# Designing a nanobody against an ANR family transcriptional regulator

Target, an ANR family transcriptional regulator: MKKLESYRDFSQHAAEMERAGAWKQAESAWEKAATVARRRENQEWAENRRLFCAHYVRYPARRPEVNHG

Starting nanobody, numbered sequentially along its chain: EVQLVESGGGLVQAGDSLRLSCTASGRTSSIRLTAWFRQAPGKEREFVSVIFLGAGITDYADSVRGRFSISADSAKNTVYLQMNSLKPEDTAVYYCAVILAGDGPAYLGYDDIMHWGQGTQVTVSS

Modelled complex:
Amino acid sequence: MKKLESYRDFSQHAAEMERAGAWKQAESAWEKAATVARRRENQEWAENRRLFCAHYVRYPARRPEVNHG
Amino acid sequence: EVQLVESGGGLVQAGDSLRLSCTASGRTSSIRLTAWFRQAPGKEREFVSVIFLGAGITDYADSVRGRFSISADSAKNTVYLQMNSLKPEDTAVYYCAVILAGDGPAYLGYDDIMHWGQGTQVTVSS
């Protein structure tokens, strides 16, 4: 069983969720990344990304349409 | 602590432009984002625009997209809202608000951790 325990694990998962438009899941993953971050730069990056995701959770006025050809 | 002062409001005619300013003082290095909201008489306060200062990413409510532009001058601790092609429907008190680093847990929600300015009136006559 693969555990998400490091900043790298949580931040990679958060980025995947952002690309999928899963803003609430991305926000949660960035929160965990910020919690486990050892470096201040990583903590600040994750906190900023969490706020960005939280914006789209709270104000989902228009989201890009996903097109598959 | 942070203090916010909005300025630049006024009375204009439809089609005119205005530029609002939000100048911050105090713990300005902690500001993560700055947003503009507006409240028209008898209506609830609504989101207008946001700038995420770390990445420079911006967003807009659909009703103002393409007409309003948000920008920041970090040297002056000031965020601007350029409002073009104004309509009577844009009439409102405009508020700026910020979120600071280190305030409250992330789960408190967007509006619950914002610090608000006093507002500036914008009136657009037809």

All structures here are predicted, and every verdict on binding is computed from their interfaces rather than measured.

## 1. What happens when the nanobody's CDR3 tyrosine 107 changes to glutamate?

Result: The substitution is predicted to impair binding severely. Tyr107 only grazes target Glu31, and the variant has no reliable pose. Two neighboring negative charges may repel, although so faint a contact is a thin explanation. The starting sequence remains the template, the best design so far.

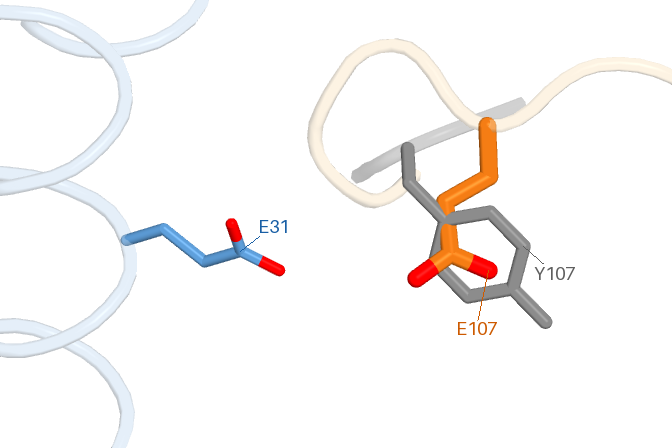
Tyrosine 107 to glutamate near target Glu31, overlaid on the template's pose, with the old side chain gray, the new one orange and target residues blue. In every panel, a dashed line is a polar contact in that particular model; the text follows the consensus of the predictions, so the two can differ.

## 2. How does glycine 109 to glutamate in CDR3 fare?

Result: It underperforms in silico and is dropped. Gly109 has no stable contact with the target, so the contacts do not explain why the variant's placement becomes uncertain. The loop may need glycine's flexibility.

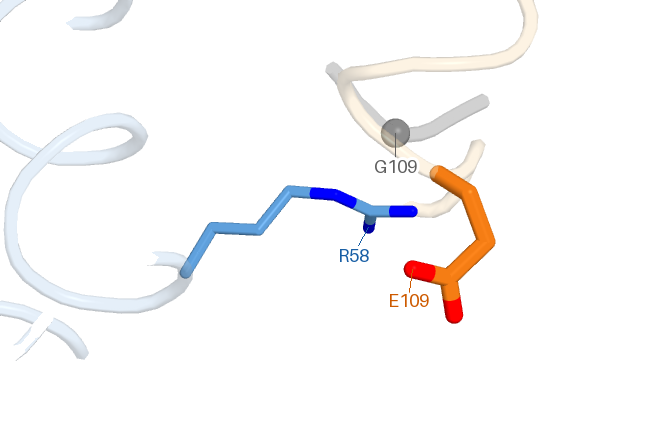
Glycine 109 to glutamate near target Arg58, overlaid on the template's pose.

## 3. What about arginine 32 to valine in CDR1 with aspartate 111 to alanine in CDR3?

Result: The pair is predicted to destabilize the complex greatly, and the template stands. Arg32 hydrogen-bonds to target Asn48 and lies against Leu51, while Asp111 forms a salt bridge with target Arg58. Neither new side chain can make those polar bonds, and no dependable pose emerges. Either loss could be responsible.

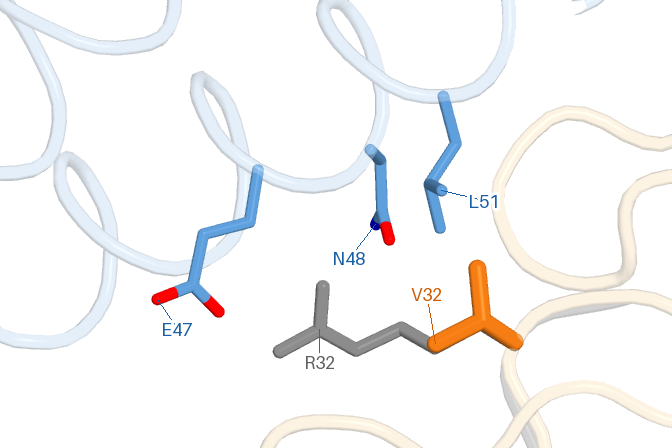
Arginine 32 to valine near target Glu47, Asn48 and Leu51, overlaid on the template's pose.

## 4. What does arginine 32 to leucine do on its own?

Result: This is predicted to be harmful and is not kept. Leucine could in principle cover target Leu51, but its side chain cannot hydrogen-bond to Asn48, and the variant cannot be placed with confidence. Position 32 appears to need arginine's reach or polar tip.

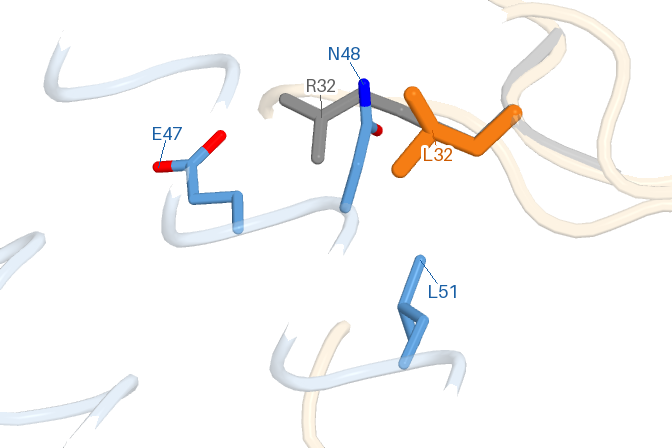
Arginine 32 to leucine near target Glu47, Asn48 and Leu51, overlaid on the template's pose.

## 5. What follows from glycine 54 to leucine, alanine 55 to aspartate and isoleucine 57 to aspartate in CDR2, plus methionine 114 to lysine in CDR3?

Result: The set is predicted to impair binding and is discarded. Of the four original residues, only Ile57 holds a contact, against target Phe52. The variant's pose is uncertain. Two carboxylates may suit that aromatic neighborhood poorly, but no substitution can be singled out.

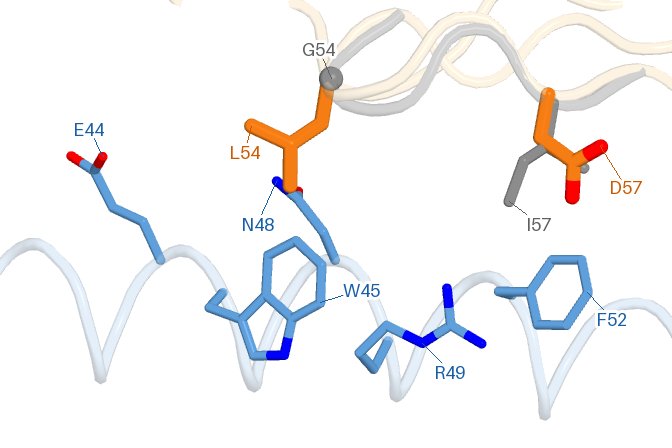
Isoleucine 57 to aspartate and glycine 54 to leucine near target Trp45, Asn48 and Phe52, overlaid on the template's pose.

## 6. How do glycine 54 to isoleucine in CDR2 and proline 105 to alanine in CDR3 perform?

Result: This design outperforms the template in silico by a wide margin and replaces it. Ile54 just reaches target Asn48, where glycine had no regular contact, and position 105 has none before or after. Nanobody Asp62 also comes to rest against target Arg62. These small gains hardly explain the outcome; altered loop shapes may contribute.

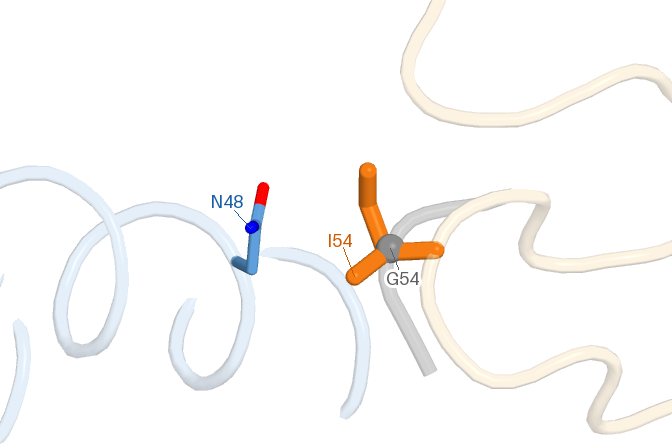
Glycine 54 to isoleucine beside target Asn48.

## 7. What is the effect of glycine 104 to proline and tyrosine 110 to glutamate, both in CDR3?

Result: A large destabilization of the complex is predicted, so design 6 stays. Tyr110 lies against target Ala54, His55, Arg58 and Tyr59 and hydrogen-bonds to His55. Glu110 offers only a salt bridge to Arg58, and Pro104 loses glycine's faint touch on target Arg50.

The nanobody shifts, gaining some contacts, including a salt bridge from its Arg32 to target Glu47, but losing packing on target His55, Tyr56 and Tyr59. A charge pair probably cannot replace the ring's broad coverage, though proline may also distort the loop.

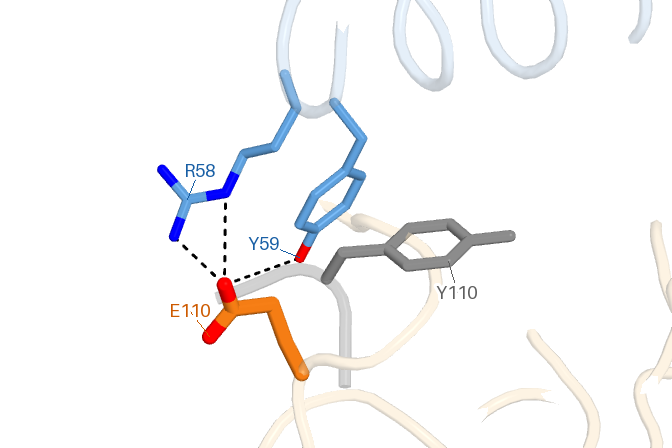
Tyrosine 110 to glutamate near target Arg58 and Tyr59, with the template overlaid on the variant's pose.

## 8. What comes of alanine 55 to isoleucine in CDR2 with glycine 102 to arginine, aspartate 103 to glutamine and tyrosine 107 to glutamate in CDR3?

Result: The combination is predicted to improve binding and becomes the template. Where Ala55 had no lasting contact, Ile55 nestles against target Trp45, Asn48, Arg49 and Phe52, with a backbone hydrogen bond to Asn48. A branched hydrocarbon suits the two aromatic rings. Arg102 adds a backbone hydrogen bond to target Glu47, while Gln103 gives up aspartate's marginal contact with target Arg50.

The pose moves, and nanobody Arg32 forms salt bridges with target Glu44 and Glu47, while the nanobody's Val50 and Asp62 lose their contacts. Ile55 is a plausible contributor, but is not tested alone. Tyr107 is already clear of the target in design 6, which may explain why glutamate is tolerated here, unlike in design 1.

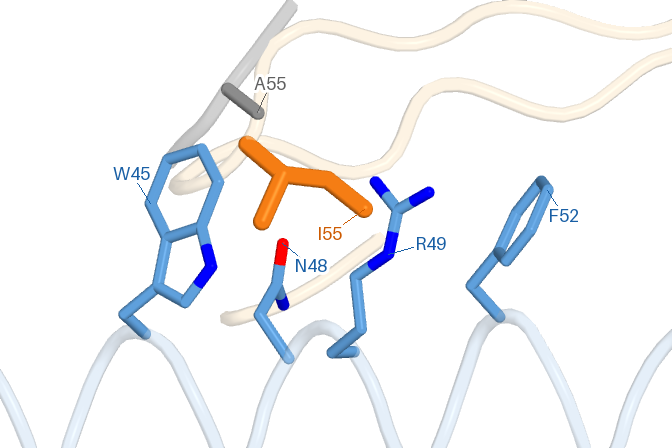
Alanine 55 to isoleucine among target Trp45, Asn48, Arg49 and Phe52, with the template overlaid on the variant's pose.

## 9. What about leucine 53 to isoleucine in CDR2 with leucine 100 to glycine, tyrosine 110 to tryptophan and aspartate 111 to alanine in CDR3?

Result: These are predicted to be very harmful together, and design 8 remains. Trp110 keeps only target Arg58 of tyrosine's four partners. Ala111 loses aspartate's salt bridge to Arg58 and its hydrogen bond to target Tyr59. Gly100 drops leucine's light touch on target Glu47, and nanobody Arg102 loses its bond there. Ile53 gains a backbone hydrogen bond to target Asn48, but the losses at 110 and 111 likely outweigh it.

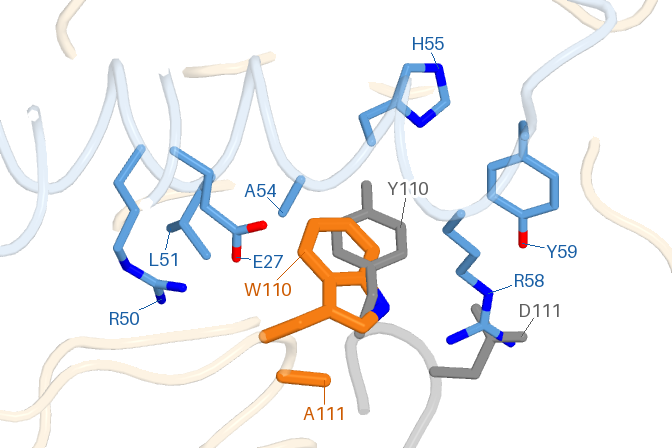
Tyrosine 110 to tryptophan and aspartate 111 to alanine near target Ala54, His55, Arg58 and Tyr59.

## 10. What happens with isoleucine 57 to serine in CDR2?

Result: The substitution is predicted to be helpful and is carried forward. Serine still touches target Phe52, as isoleucine did. Nanobody Val50 regains its contact with target His55, and nanobody Asp59 forms a salt bridge with target Arg63. The smaller side chain may let this part of CDR2 settle more comfortably.

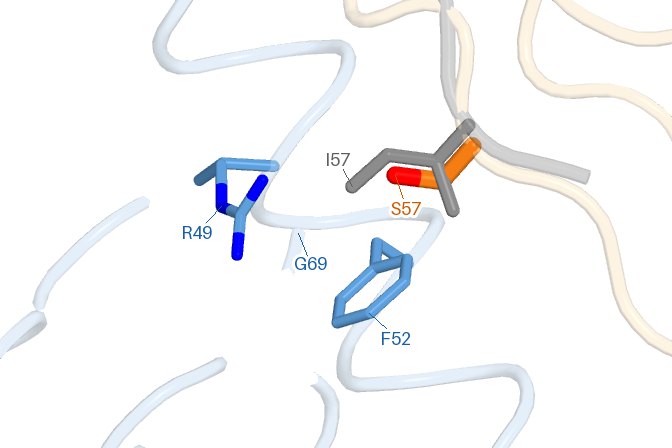
Isoleucine 57 to serine near target Arg49, Phe52 and Gly69.

## 11. How do valine 50 to glycine and serine 57 to aspartate in CDR2 fare?

Result: They underperform badly in silico, leaving design 10 as the template. Glycine removes the side chain that rests on target His55, and aspartate brings a charge to the position touching target Phe52. No trustworthy pose results. As in design 5, Asp57 is a suspect, but here the loss of Val50 could equally be the cause.

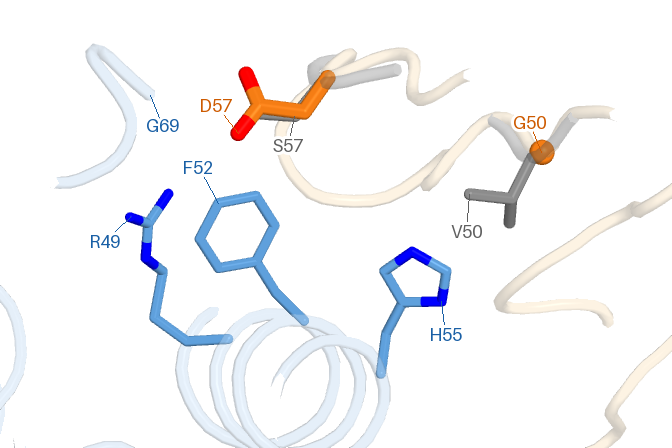
Serine 57 to aspartate and valine 50 to glycine near target Arg49, Phe52 and His55, overlaid on the template's pose.

## 12. What follows from phenylalanine 52 to leucine in CDR2 with isoleucine 99 to leucine, alanine 101 to proline and tyrosine 110 to glutamate in CDR3?

Result: Predicted binding is heavily impaired, and the template is unchanged. Nanobody Phe52 covers target Leu51, Phe52 and His55. Ile99 also meets Leu51, Ala101 brushes target Glu47, and Tyr110 spans target Ala54, His55, Arg58 and Tyr59. The variant has no convincing placement, plausibly because two rings flanking His55 disappear at once.

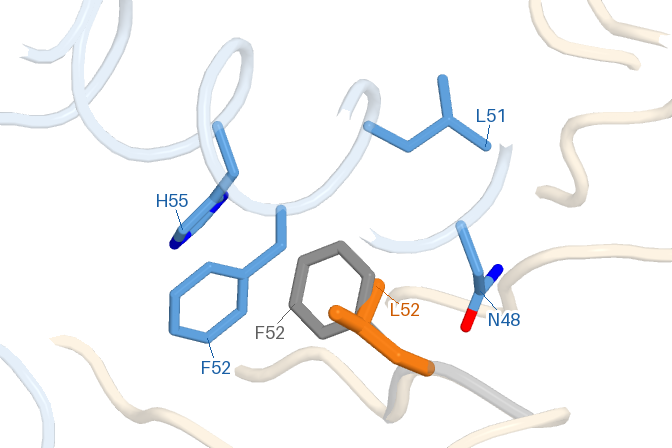
Phenylalanine 52 to leucine near target Leu51, Phe52 and His55, overlaid on the template's pose.

## 13. What about phenylalanine 52 to methionine in CDR2 with arginine 102 to threonine in CDR3?

Result: The pair is predicted to destabilize the complex sharply and is set aside. The pose becomes unreliable. Methionine is hydrophobic but lacks the flat ring that covers target Leu51, Phe52 and His55. Arg102's hydrogen bond to target Glu47 involves the backbone, yet its positive charge may also matter beside that acidic residue.

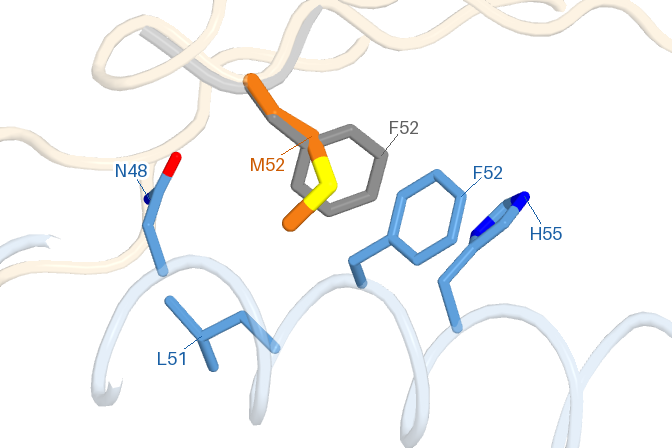
Phenylalanine 52 to methionine near target Leu51, Phe52 and His55, overlaid on the template's pose.

## 14. What do threonine 58 to isoleucine in CDR2 and glycine 104 to lysine in CDR3 do?

Result: They are predicted to be harmless but offer no gain, so neither is kept. Thr58 only skims target Tyr56, and neither new side chain engages the target. Nanobody Asp59 loses its salt bridge to target Arg63, while nanobody Arg65 no longer sits near that like charge. The two effects may cancel.

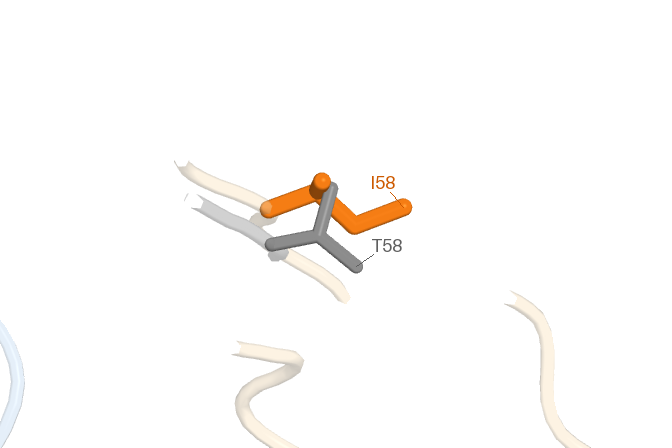
Threonine 58 to isoleucine, with no target residue close enough to be drawn.

## 15. How does phenylalanine 52 to leucine in CDR2 perform with arginine 102 to phenylalanine in CDR3?

Result: This design falls far below the template in silico and is dropped. It has no well-defined pose. Leucine offers target Leu51, Phe52 and His55 less surface than a ring, and Phe102 removes the positive charge near target Glu47. Every design replacing nanobody Phe52 fares much worse, which suggests the ring matters, though each carries other substitutions.

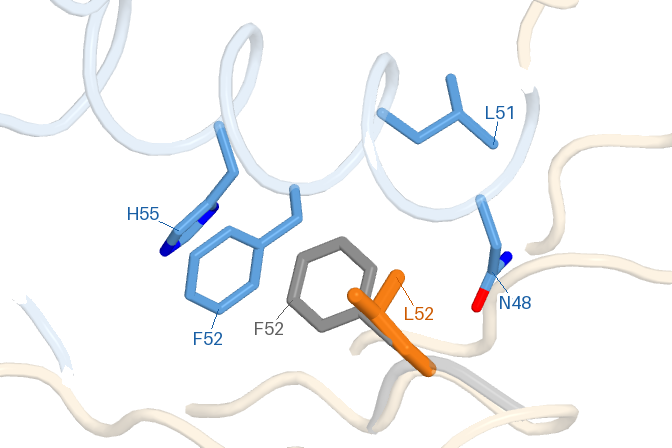
Phenylalanine 52 to leucine near target Asn48, Leu51, Phe52 and His55, overlaid on the template's pose.

## 16. What is the effect of isoleucine 55 to phenylalanine and serine 57 to glycine in CDR2?

Result: The pair is predicted to impair binding and is not adopted. Phe55 keeps isoleucine's contacts with target Trp45, Asn48, Arg49 and Phe52, so its bulk reaches no new partner. Gly57 no longer touches target Phe52. Nanobody Phe47 gains a contact with target Arg62, and both interactions with target Arg63 vanish, as in design 14. The missing serine or a poorer fit of the ring could explain the decline.

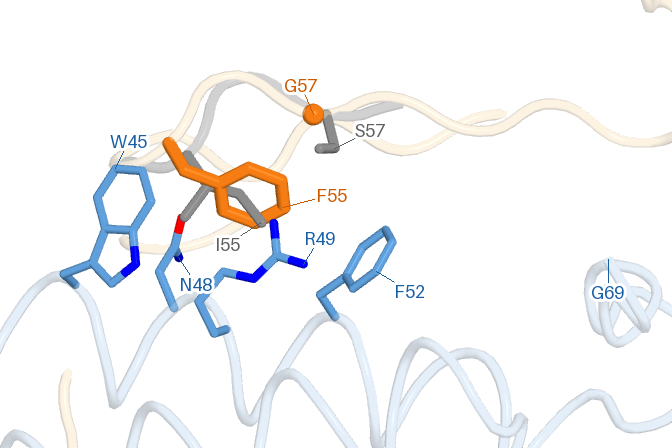
Isoleucine 55 to phenylalanine and serine 57 to glycine near target Trp45, Asn48, Arg49 and Phe52.

## Which design is best overall?

Design 10 far outperforms the starting nanobody in silico, and its interface is predicted with confidence. It carries Ile54 and Ala105 from design 6, Ile55, Arg102, Gln103 and Glu107 from design 8, and its own Ser57.

Final nanobody: EVQLVESGGGLVQAGDSLRLSCTASGRTSSIRLTAWFRQAPGKEREFVSVIFLIIGSTDYADSVRGRFSISADSAKNTVYLQMNSLKPEDTAVYYCAVILARQGAAELGYDDIMHWGQGTQVTVSS

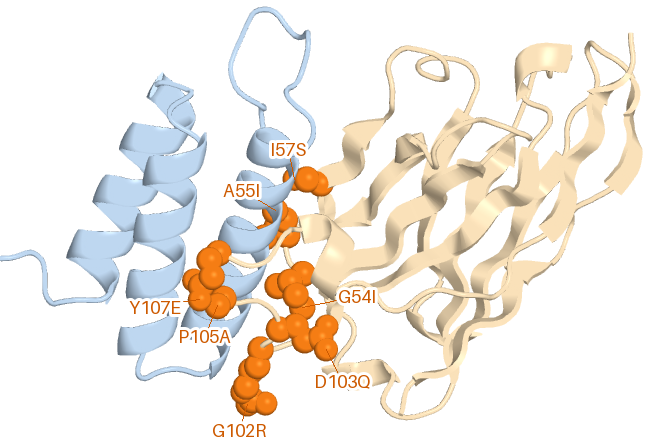
The whole final complex, with the target pale blue, the nanobody pale orange and side chains that differ from the start as orange spheres.

## What does this target want from a binder?

The predictions favor hydrophobic coverage of the target's helical face from Trp45 to Tyr59. In the nanobody, Ile54 and Ile55 cover the Trp45 end, and the ring of Phe52 lies over target Leu51, Phe52 and His55. Nanobody Leu33 and Ile99 add to the cover on Leu51, and Val50, Phe47 and Phe37 extend it to target His55 and Tyr59. Tyrosine is favored at 110, where it combines broad packing with a hydrogen bond to His55, and small, neutral serine at 57.

Around this core, the models favor matched charges: nanobody Arg32 for target Glu44 and Glu47, Asp111 for target Arg58, and Asp59 for hydrogen bonds to target His55 and Tyr56.

The predictions argue against hydrophobic replacements for nanobody Arg32 and against glutamate at 109. They also disfavor replacing nanobody Phe52, Tyr110 or Asp111, or placing aspartate at 57, although that evidence comes entirely from designs with several substitutions.